Self-Test: A Small Binder for a Trm112p-like Protein

The target is a Trm112p-like protein from Tubulinosematidae, possibly a single domain of it. Proteins of the Trm112 family are known as small partners that activate methyltransferases. The binder is a minibinder of 91 residues. All structures and all effects on binding described here are computed; none has been measured in a laboratory.

Target sequence: MKPFLLQILRCNNCKKHSSLKLFPKKINKTEYEIDKLKLMPSKELIEELNETFQKFEGYVVPHSEIDSINEESLSLIKLLFCNEVEEGELKCRECDEVYFINEGIPSFIKNK

Starting design: GDEASALLTLANLLFSIFSIEDFDDDESVEEVLEKLEKKLGKRAKKVLPPDDVDEAKNEVMGDISEDAKKGAKTASDIFDVLLKFYDKLLQ

Folding the sequences together gives this model.
Amino acid sequence: MKPFLLQILRCNNCKKHSSLKLFPKKINKTEYEIDKLKLMPSKELIEELNETFQKFEGYVVPHSEIDSINEESLSLIKLLFCNEVEEGELKCRECDEVYFINEGIPSFIKNK
Amino acid sequence: GDEASALLTLANLLFSIFSIEDFDDDESVEEVLEKLEKKLGKRAKKVLPPDDVDEAKNEVMGDISEDAKKGAKTASDIFDVLLKFYDKLLQ
């Protein structure tokens, strides 16, 4: 799972857009070539993902760049596209539903 | 009901599959869609009741293929088609 999906995916229970928080267990640093983001994340999301991926020695946006970041910034593109989450969880902030990530793909079926 | 939940599940899976696939600039739209459909079908069998898989997959891929015919030229254009489908699904 690439972190940019947090801007798109909806909770399968409450249907709310952009409600999922990412909790990685295993990441891979990958290469991905895009010139420009289609969706610009909020500053709050950038800071949240920095804290998350710093713990895994992943790609982060340096604090000195956050106030000047734009859709062409290499550090932001790497944060969102090059921190591949192989195993982990998505948790809905609104309803607390949990979705497990295995082999880079979240399961959206509720466990009994 | 359950149909709406199945379609949302497939849309989420389709975006997740698209995000981990490597598409060359040389791949045609048809090749991209075939790869997505194959992988969606495989993943859907793990998460949906068997009776629902083929019908729901065919509906999703049919709508996406029809929208792609209208102007998708690259793998990047398929992402925009997927976004439109997602918005349509949740209206």
């Amino acid at each position: 799972m690439k972190p940019f999906l947090l801007q798109i995916l909806r909770c399968n229970n409450c249907k709310k857009h952009s409600s999922l928080k990412l909790f990685p267990k295993k990441i891979n640093k990958t290469e991905y070539e895009i010139d420009k983001l289609k969706l610009m994340p909020s500053k709050e999301l950038i800071e949240e993902l920095n804290e998350t991926f710093q713990k895994f020695e992943g790609y982060v946006v340096p604090h000195s760049e956050i106030d000047s970041i734009n859709e062409e910034s290499l550090s932001l593109i790497k944060l969102l596209f090059c921190n591949e989450v192989e195993e982990g969880e998505l948790k809905c902030r609104e309803c607390d539903e949990v979705y497990f990530i295995n082999e880079g793909i979240p399961s959206f079926i509720k466990n009994k | 009901g359950d149909e709406a939940s199945a379609l949302l599940t497939l849309a989420n899976l389709l975006f997740s599959i698209f995000s981990i696939e490597d598409f060359d600039d040389d791949e045609s739209v048809e090749e991209v869609l075939e790869k997505l459909e194959k992988k969606l079908g495989k993943r859907a069998k793990k998460v949906l009741p068997p009776d629902d898989v083929d019908e729901a997959k065919n509906e999703v891929m049919g709508d996406i293929s029809e929208d792609a015919k209208k102007g998708a030229k690259t793998a990047s254009d398929i992402f925009d088609v997927l976004l439109k489908f997602y918005d349509k699904l949740l209206q």

In the model of the starting design, helix 1 of the binder supplies many of the contacts. Its L8 lies against the target's N12 and K15, F15 against the target's L5 and I8, and I20 against the target's I105. Helix 2 adds R43, which forms a salt bridge with the target's E103, and V47, which rests on the target's I109. Helix 4 adds F79, in contact with the target's F4, I8 and K38, and D80, in a salt bridge with that same K38. The side chain of Y86 hydrogen-bonds to the backbone of the target's R10. The site therefore mixes greasy residues with charged ones.

Q: Predict the outcome of swapping L to N at position 8 and I to F at position 17 on complex formation with the target. Both residues are on helix 1. L8 contacts the target's N12 and K15, while I17 only grazes the target's I105.

A: Complex formation is predicted to be strongly disfavoured, so the starting design stays the best design so far. The model offers no trustworthy pose, so no new contacts can be read. F is bulkier than I and may fit poorly, but the two swaps cannot be separated.

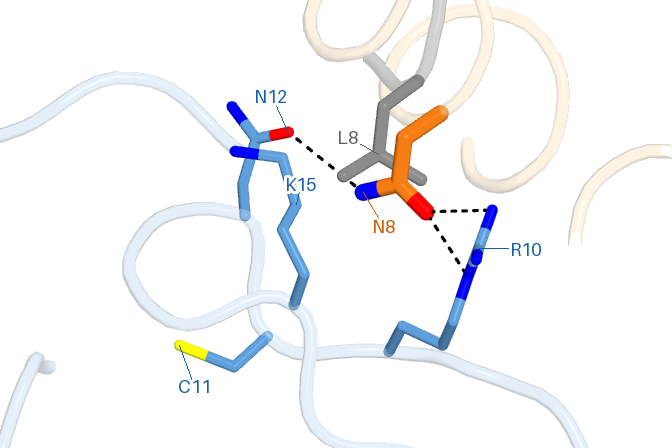
L to N at position 8, with the target's R10, C11, N12 and K15; the old side chain is gray, the new one orange and the target blue. Here and below, any dashes link polar atoms that lie close in one sampled model; only those that persist from model to model count as bonds in the text.

Q: Should L to F at position 8 with L to V at position 83 be considered a gain-of-binding variant? On helix 1, L8 touches the target's N12 and K15; on helix 4, L83 touches the target's I8.

A: No, it is predicted to lose binding, and the best design so far is unchanged. Again the modelled pose is too uncertain to interpret. Both new residues are still greasy, so a loss of greasy character does not explain the result.

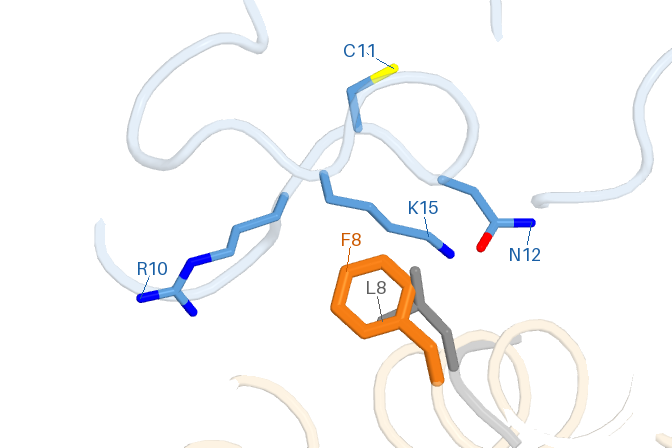
L to F at position 8, with the target's R10, C11, N12 and K15.

Q: Is the variant with L to K at position 13, S to G at position 19 and V to S at position 47 harmful or helpful? L13, on helix 1, grazes the target's I105 and P106. S19, on the same helix, makes a backbone hydrogen bond to the target's K2 and touches its F4 and L5. V47, on helix 2, rests on the target's I109.

A: Harmful, apparently, and by a large predicted margin; the best design so far stands. No dependable pose emerges. S is smaller and more polar than V, which may weaken the contact with I109, but the blame could lie with any of the three swaps.

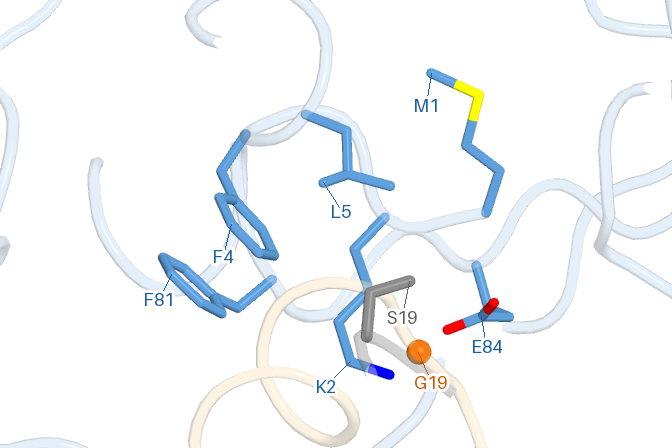
S to G at position 19, laid onto the earlier design's pose, with the target's M1, K2, F4, L5, F81 and E84.

Q: Is S to D at position 16 expected to be affinity-enhancing or affinity-reducing? S16 is on helix 1 and makes only glancing contact with the target's L5, L9, I105, P106 and F108.

A: Expected to be strongly reducing, so the best design so far is kept. The swap is alone here, so the predicted loss belongs to it, although the new pose cannot be trusted. A likely reason is that a negative charge is poorly suited to these mostly greasy neighbours.

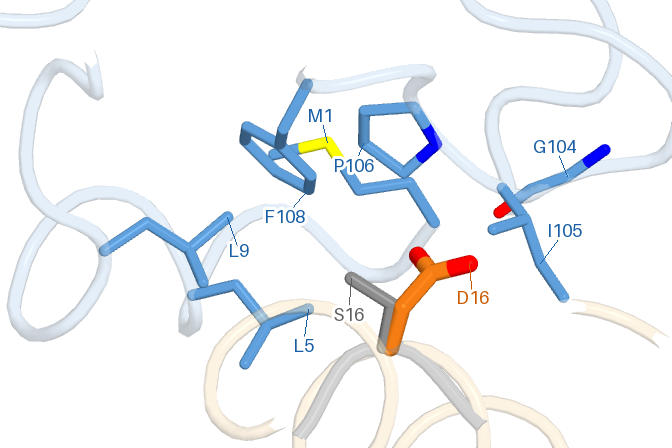
S to D at position 16, laid onto the earlier design's pose, with the target's M1, L5, L9, G104, I105, P106 and F108.

Q: Should the variant with S to M at position 5, L to A at position 13 and S to D at position 76 be avoided? On helix 1, S5 grazes the target's N12 and L13 grazes its I105 and P106. On helix 4, S76 hydrogen-bonds to the target's K38.

A: Yes, binding is predicted to drop, and the best design so far remains in place. The pose is not reliable enough to show new contacts. A is smaller than L and may give up contact at position 13, but the swaps are not tested apart.

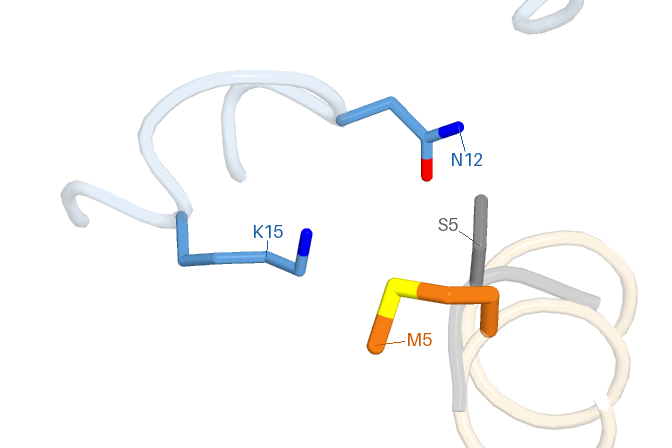
S to M at position 5, laid onto the earlier design's pose, with the target's N12 and K15.

Q: Predict the outcome of N to A at position 12 on complex formation with the target. This helix 1 residue touches the target's L9 and F108, and its side chain hydrogen-bonds to the backbone of the target's R10.

A: Complex formation is predicted to be favoured, and this variant becomes the best design so far. A12 still touches L9, and the whole pose shifts. L8 now reaches the target's F108, L13 reaches its I105, and T9 hydrogen-bonds to the backbone of F108. In exchange, L8 leaves K15, T9 leaves I109 and S19 loses its bond to K2. Probably the small, greasy A suits L9 better than a polar side chain does.

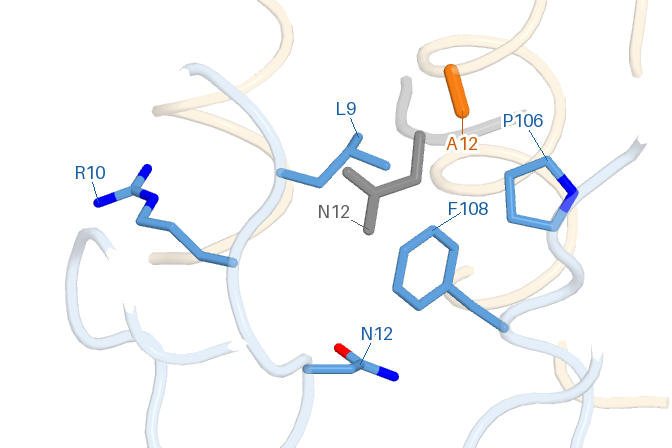
N to A at position 12, with the target's L9, R10, N12, P106 and F108.

Q: Should A to E at position 12, S to H at position 19 and L to D at position 83 together be considered a gain-of-binding variant? A12 touches the target's L9. S19 touches its F4 and makes a backbone hydrogen bond to its Y32. L83, on helix 4, touches its I8.

A: No, it is predicted to lose binding heavily, and the best design so far is unchanged. There is no credible pose to inspect. Two of the swaps put negative charge where the binder had met greasy residues, a likely but unproven cause.

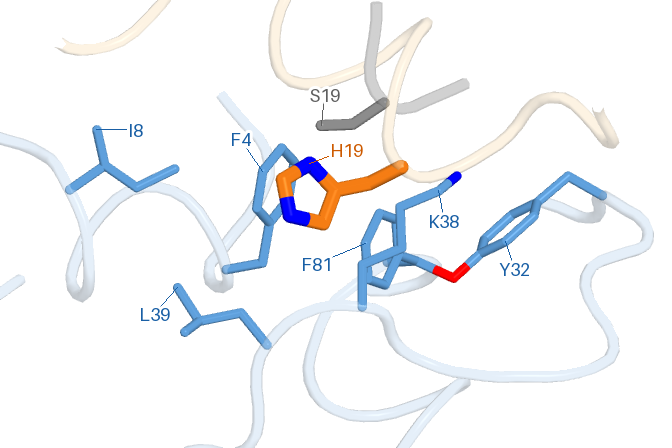
S to H at position 19, with the target's F4, I8, Y32, K38, L39 and F81.

Q: Is the variant with L to R at position 8, L to N at position 13 and D to K at position 22 harmful or helpful? On helix 1, L8 touches the target's N12 and F108, and L13 touches its I105. D22, in the loop after that helix, has no lasting contact with the target.

A: Helpful, apparently, by the prediction, and it becomes the best design so far. R8 hydrogen-bonds to the target's N12, despite lying near the like-charged K15. The side chain of N13 hydrogen-bonds to the backbone of the target's P106, and K22 forms a salt bridge with its E33. Elsewhere, T9 gains S107 and R43 gains I105. New polar and charged pairings probably help, but the share of each swap is unknown.

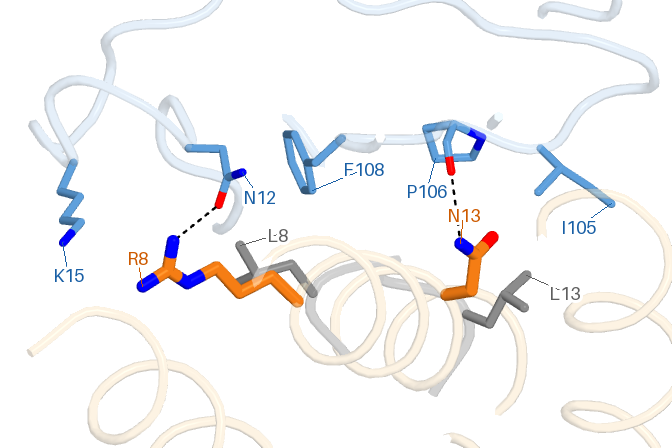
L to R at position 8 and L to N at position 13, with the target's N12, K15, I105, P106 and F108.

Q: Is the variant with N to K at position 13 and K to R at position 46 expected to be affinity-enhancing or affinity-reducing? The side chain of N13 hydrogen-bonds to the backbone of the target's P106. K46, on helix 2, forms a salt bridge with the target's E103 and touches its I105.

A: Expected to be strongly reducing; the best design so far holds. K13 touches I105 but no longer bonds to P106. R46 keeps the salt bridge but loses I105, as does R43. Small gains appear at R8, S19 and K22. The missing hydrogen bond at position 13 is a likely factor, though R46 may contribute.

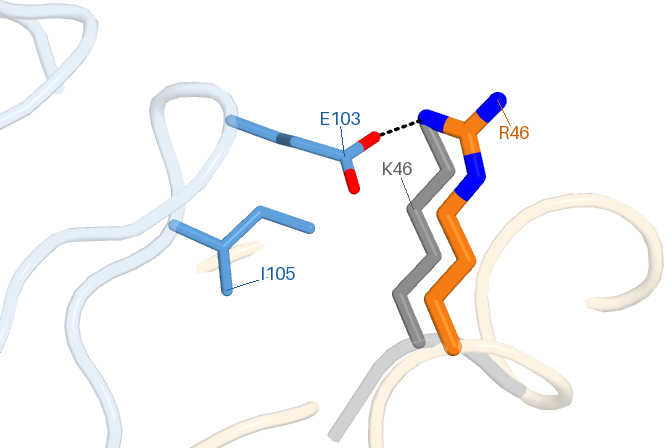
K to R at position 46, with the target's E103 and I105.

Q: Should N to A at position 13 be avoided? In the best design so far, the side chain of N13 hydrogen-bonds to the backbone of the target's P106.

A: Yes, binding is predicted to drop sharply, and the best design so far is retained. A13 merely grazes the target's I105. K46 also loses I105 and L48 loses I109, while R8 gains N12 and S19 gains F81. With only one swap made, the loss traces to position 13, probably because A has no polar side chain to replace the hydrogen bond.

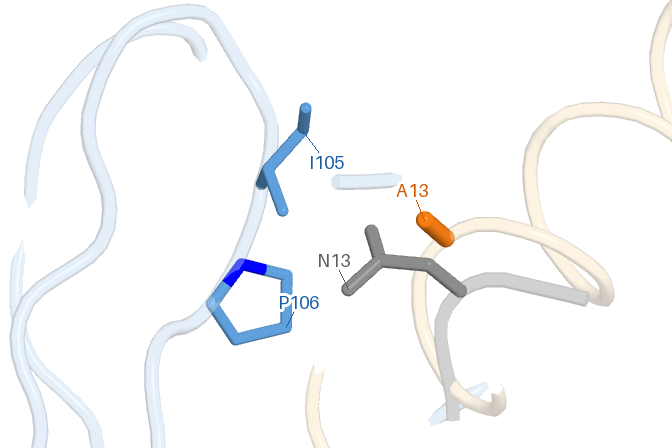
N to A at position 13, with the target's I105 and P106.

Q: Predict the outcome of S to T at position 5 and Q to D at position 91 on complex formation with the target. S5, on helix 1, hydrogen-bonds to the target's N12 and touches its I109. Q91, at the end of the chain, grazes the target's K15.

A: This is predicted to leave complex formation about the same, so the best design so far is not replaced. T5 keeps the hydrogen bond and touches both F108 and I109; D91 grazes R10 instead. V47 loses I105. T retains the hydroxyl group of S, which may be why little changes.

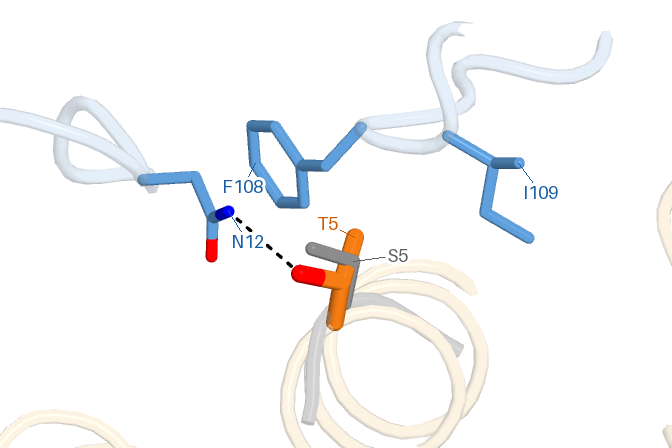
S to T at position 5, with the target's N12, F108 and I109.

Q: Should R to H at position 43, V to M at position 47 and L to R at position 48 together be considered a gain-of-binding variant? R43 and V47, on helix 2, both touch the target's I105. L48, in the loop that follows, touches its I109.

A: No, a large loss of binding is predicted, and the best design so far stays. The model does not commit to a pose. Placing a charged R near greasy I109 is a plausible problem, but the three swaps cannot be told apart.

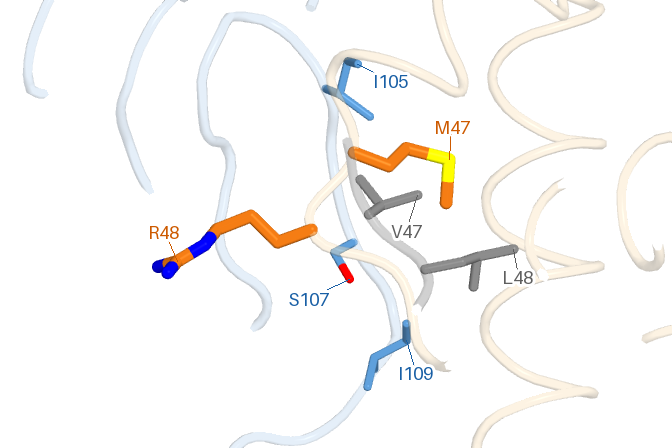
V to M at position 47 and L to R at position 48, with the target's I105, S107 and I109.

Q: Is the variant with S to D at position 16 and I to T at position 20 harmful or helpful? Both residues are on helix 1. S16 now grazes the target's F4 and L5, and I20 touches its K2.

A: Helpful, apparently, by the prediction, and it becomes the best design so far. D16 forms a salt bridge with the target's K2, along with hydrogen bonds to it, and touches M1 and L5, though it lies near like-charged E84. T20 touches K2 and Y32, and S19 gains F81. R43 now sits near like-charged K2. The opposite charges of D16 and K2 probably help. The same D was predicted to be damaging in the starting design, so its value seems to depend on the surrounding pose, or on T20.

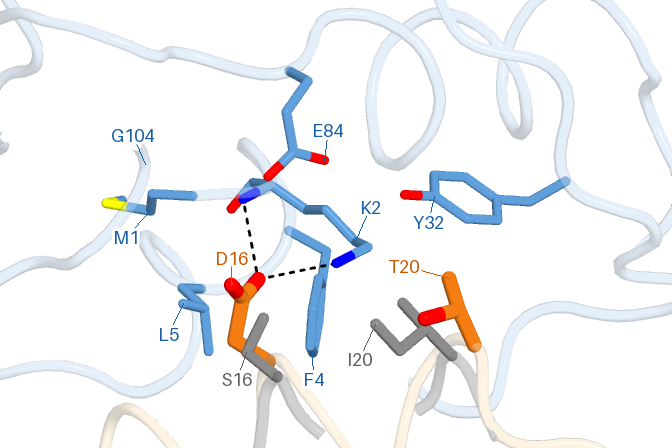
S to D at position 16 and I to T at position 20, with the target's M1, K2, F4, L5, Y32, E84 and G104.

Q: Is the variant with A to I at position 6, F to I at position 15 and L to V at position 83 expected to be affinity-enhancing or affinity-reducing? On helix 1, A6 grazes the target's I109 and F15 touches its L5 and I8. On helix 4, L83 touches I8.

A: Expected to be enhancing, and it becomes the best design so far. I6 makes fuller contact with I109, and I15 keeps L5 and I8 while adding F4. V83 only grazes I8. T9 gains I109, K46 gains contact with E103 and F79 gains F4. Better greasy contact from helix 1 is the likely reason, with credit shared among the swaps.

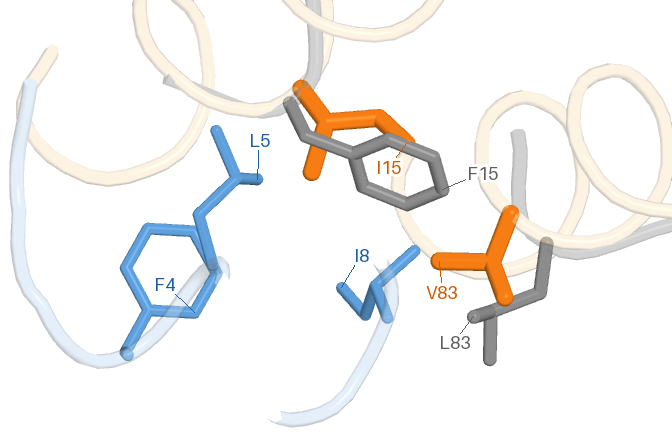
F to I at position 15 and L to V at position 83, with the target's F4, L5 and I8.

Q: Should S to A at position 5 be avoided? In the best design so far, this helix 1 residue touches the target's F108.

A: Not necessarily; it is predicted to be about neutral, and the best design so far is kept. A5 touches F108 and also I109. Both side chains are small, and the contact with F108 does not need a hydroxyl group.

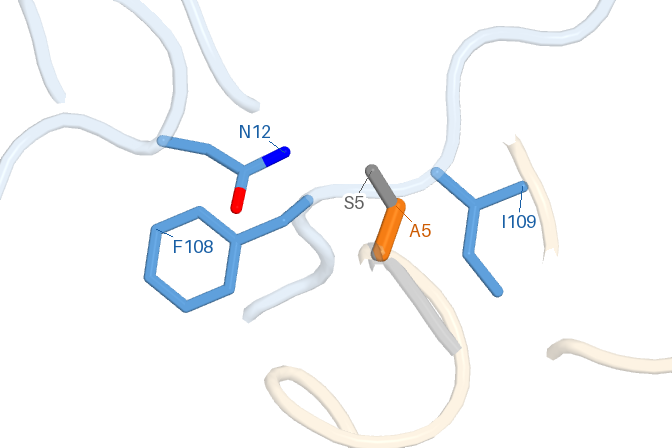
S to A at position 5, with the target's N12, F108 and I109.

Q: Predict the outcome of K to T at position 57 and L to A at position 90 on complex formation with the target. K57, on helix 3, has no lasting contact with the target. L90, in the tail after helix 4, touches the target's R10.

A: Complex formation is predicted to be roughly unaffected, and the best design so far remains. T57 is still clear of the target, and A90 still touches R10, which may explain the small effect. T9 loses I109.

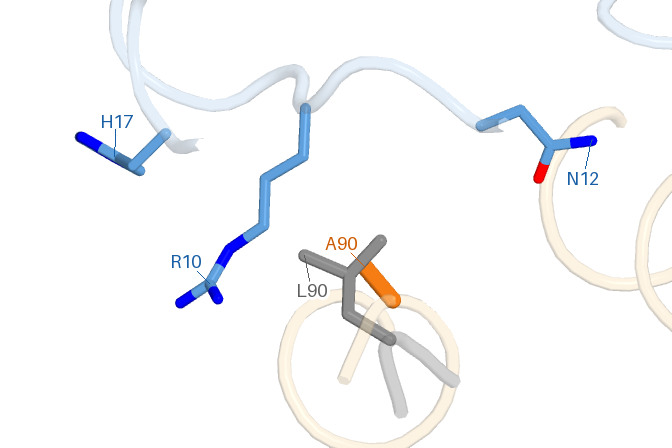
L to A at position 90, with the target's R10, N12 and H17.

Q: Should S to Q at position 19, D to K at position 51 and D to E at position 52 together be considered a gain-of-binding variant? S19, on helix 1, touches the target's F4 and F81. D51 and D52, on helix 3, have no lasting contact with it.

A: No, predicted binding is about neutral, so the best design so far does not change. The longer Q19 keeps F4 and F81 and adds K38, but D16 loses its backbone hydrogen bond to K2 and F79 loses F4. These gains and losses may offset each other. Positions 51 and 52 still do not touch the target.

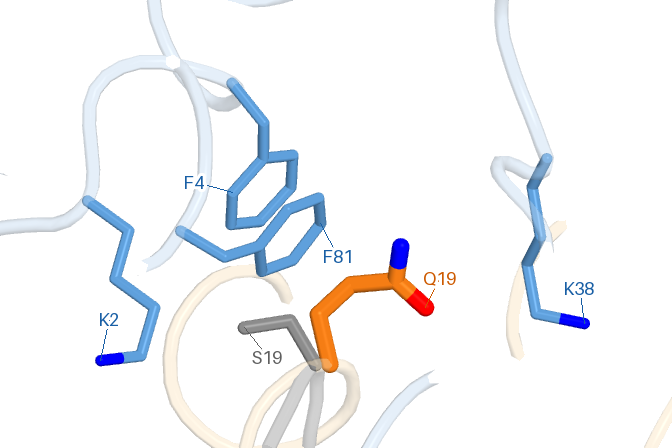
S to Q at position 19, with the target's K2, F4, K38 and F81.

Q: Is the variant with G to L at position 41 and D to E at position 54 harmful or helpful? G41 is on helix 2 and D54 on helix 3, and neither has lasting contact with the target.

A: Neither, apparently; the prediction is about level, and the best design so far stands. Both new residues also stay out of contact, which fits the small effect. T9 loses I109 and K46 loses its packing against E103.

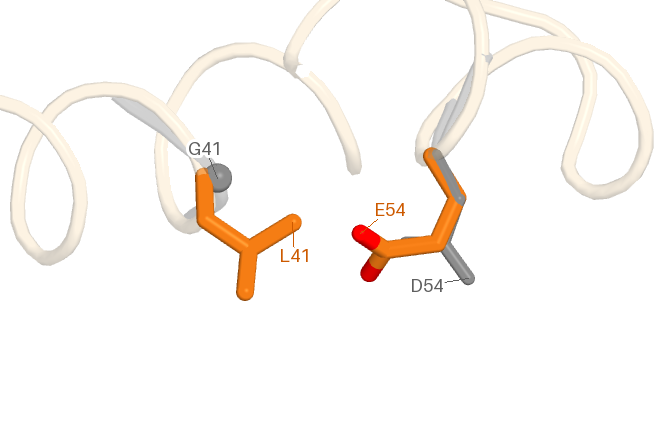
G to L at position 41 and D to E at position 54, with no target residue close enough to be drawn.

Q: Is the variant with N to M at position 13, K to M at position 22 and L to A at position 48 expected to be affinity-enhancing or affinity-reducing? N13 touches the target's P106 and its side chain hydrogen-bonds to the backbone there. The side chain of K22 does the same with the backbone of E33. L48 grazes I109.

A: Expected to be strongly reducing, so the best design so far is not replaced. M13 touches I105, M22 grazes I34 and A48 still grazes I109. T9 loses I109, and D16 loses its backbone hydrogen bond to K2. M cannot replace the polar bonds of N13 and K22, a likely cause, though the swaps are not separated.

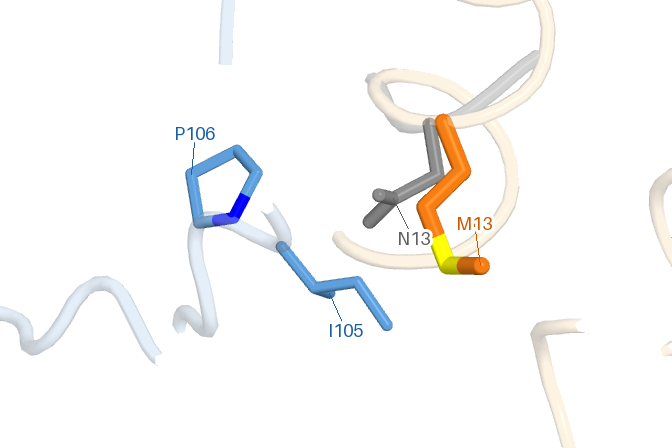
N to M at position 13, with the target's I105 and P106.

The overall best is the variant that brought I to positions 6 and 15 and V to position 83, on top of the swaps carried forward before it. It is predicted to bind far better than the starting design.

Final design: GDEASILRTLAANLIDIFSTEKFDDDESVEEVLEKLEKKLGKRAKKVLPPDDVDEAKNEVMGDISEDAKKGAKTASDIFDVLVKFYDKLLQ

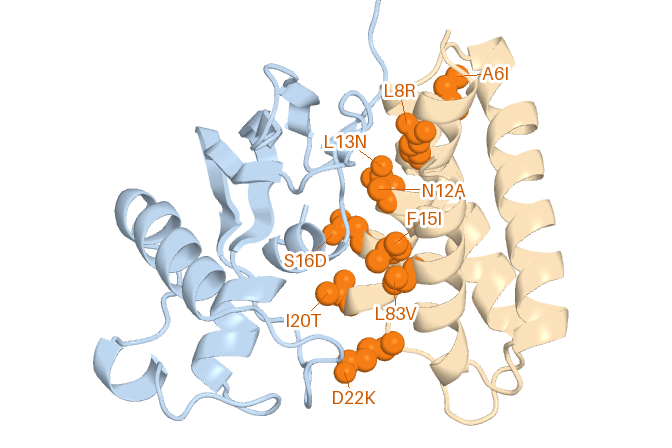
The whole final complex, with the target pale blue, the binder pale orange, and the side chains that differ from the start shown as orange spheres.

What does this target want from a binder? The predictions favor a first helix that combines greasy contacts with a few well-placed polar ones. Position 13 gives the clearest lesson: N, bonded to the backbone of the target's P106, is favored. A alone is strongly disfavoured there, and K and M appear only in variants that do badly. Position 12 favors small A beside L9; E there belongs to a failed combination.

Greasy I at positions 6 and 15 suits the target's I109 and its F4, L5 and I8, though those swaps were tested together. At position 16, D can pair with the target's K2, but only in the later pose, so charge matching should be judged in context. K at position 22 suits E33, and R at position 8 can bond to N12, but neither was isolated.

On helix 2, the final model uses K46 against E103 and I105, R43 against I105 and V47 against I109; the variants that changed them did badly, always in combination. Position 5 tolerates A, and positions 41, 51, 52, 54 and 57, away from the target, appear to matter little. The predictions advise against giving up the polar bond at position 13, and suggest caution about placing charge against the greasy residues without a partner of opposite charge.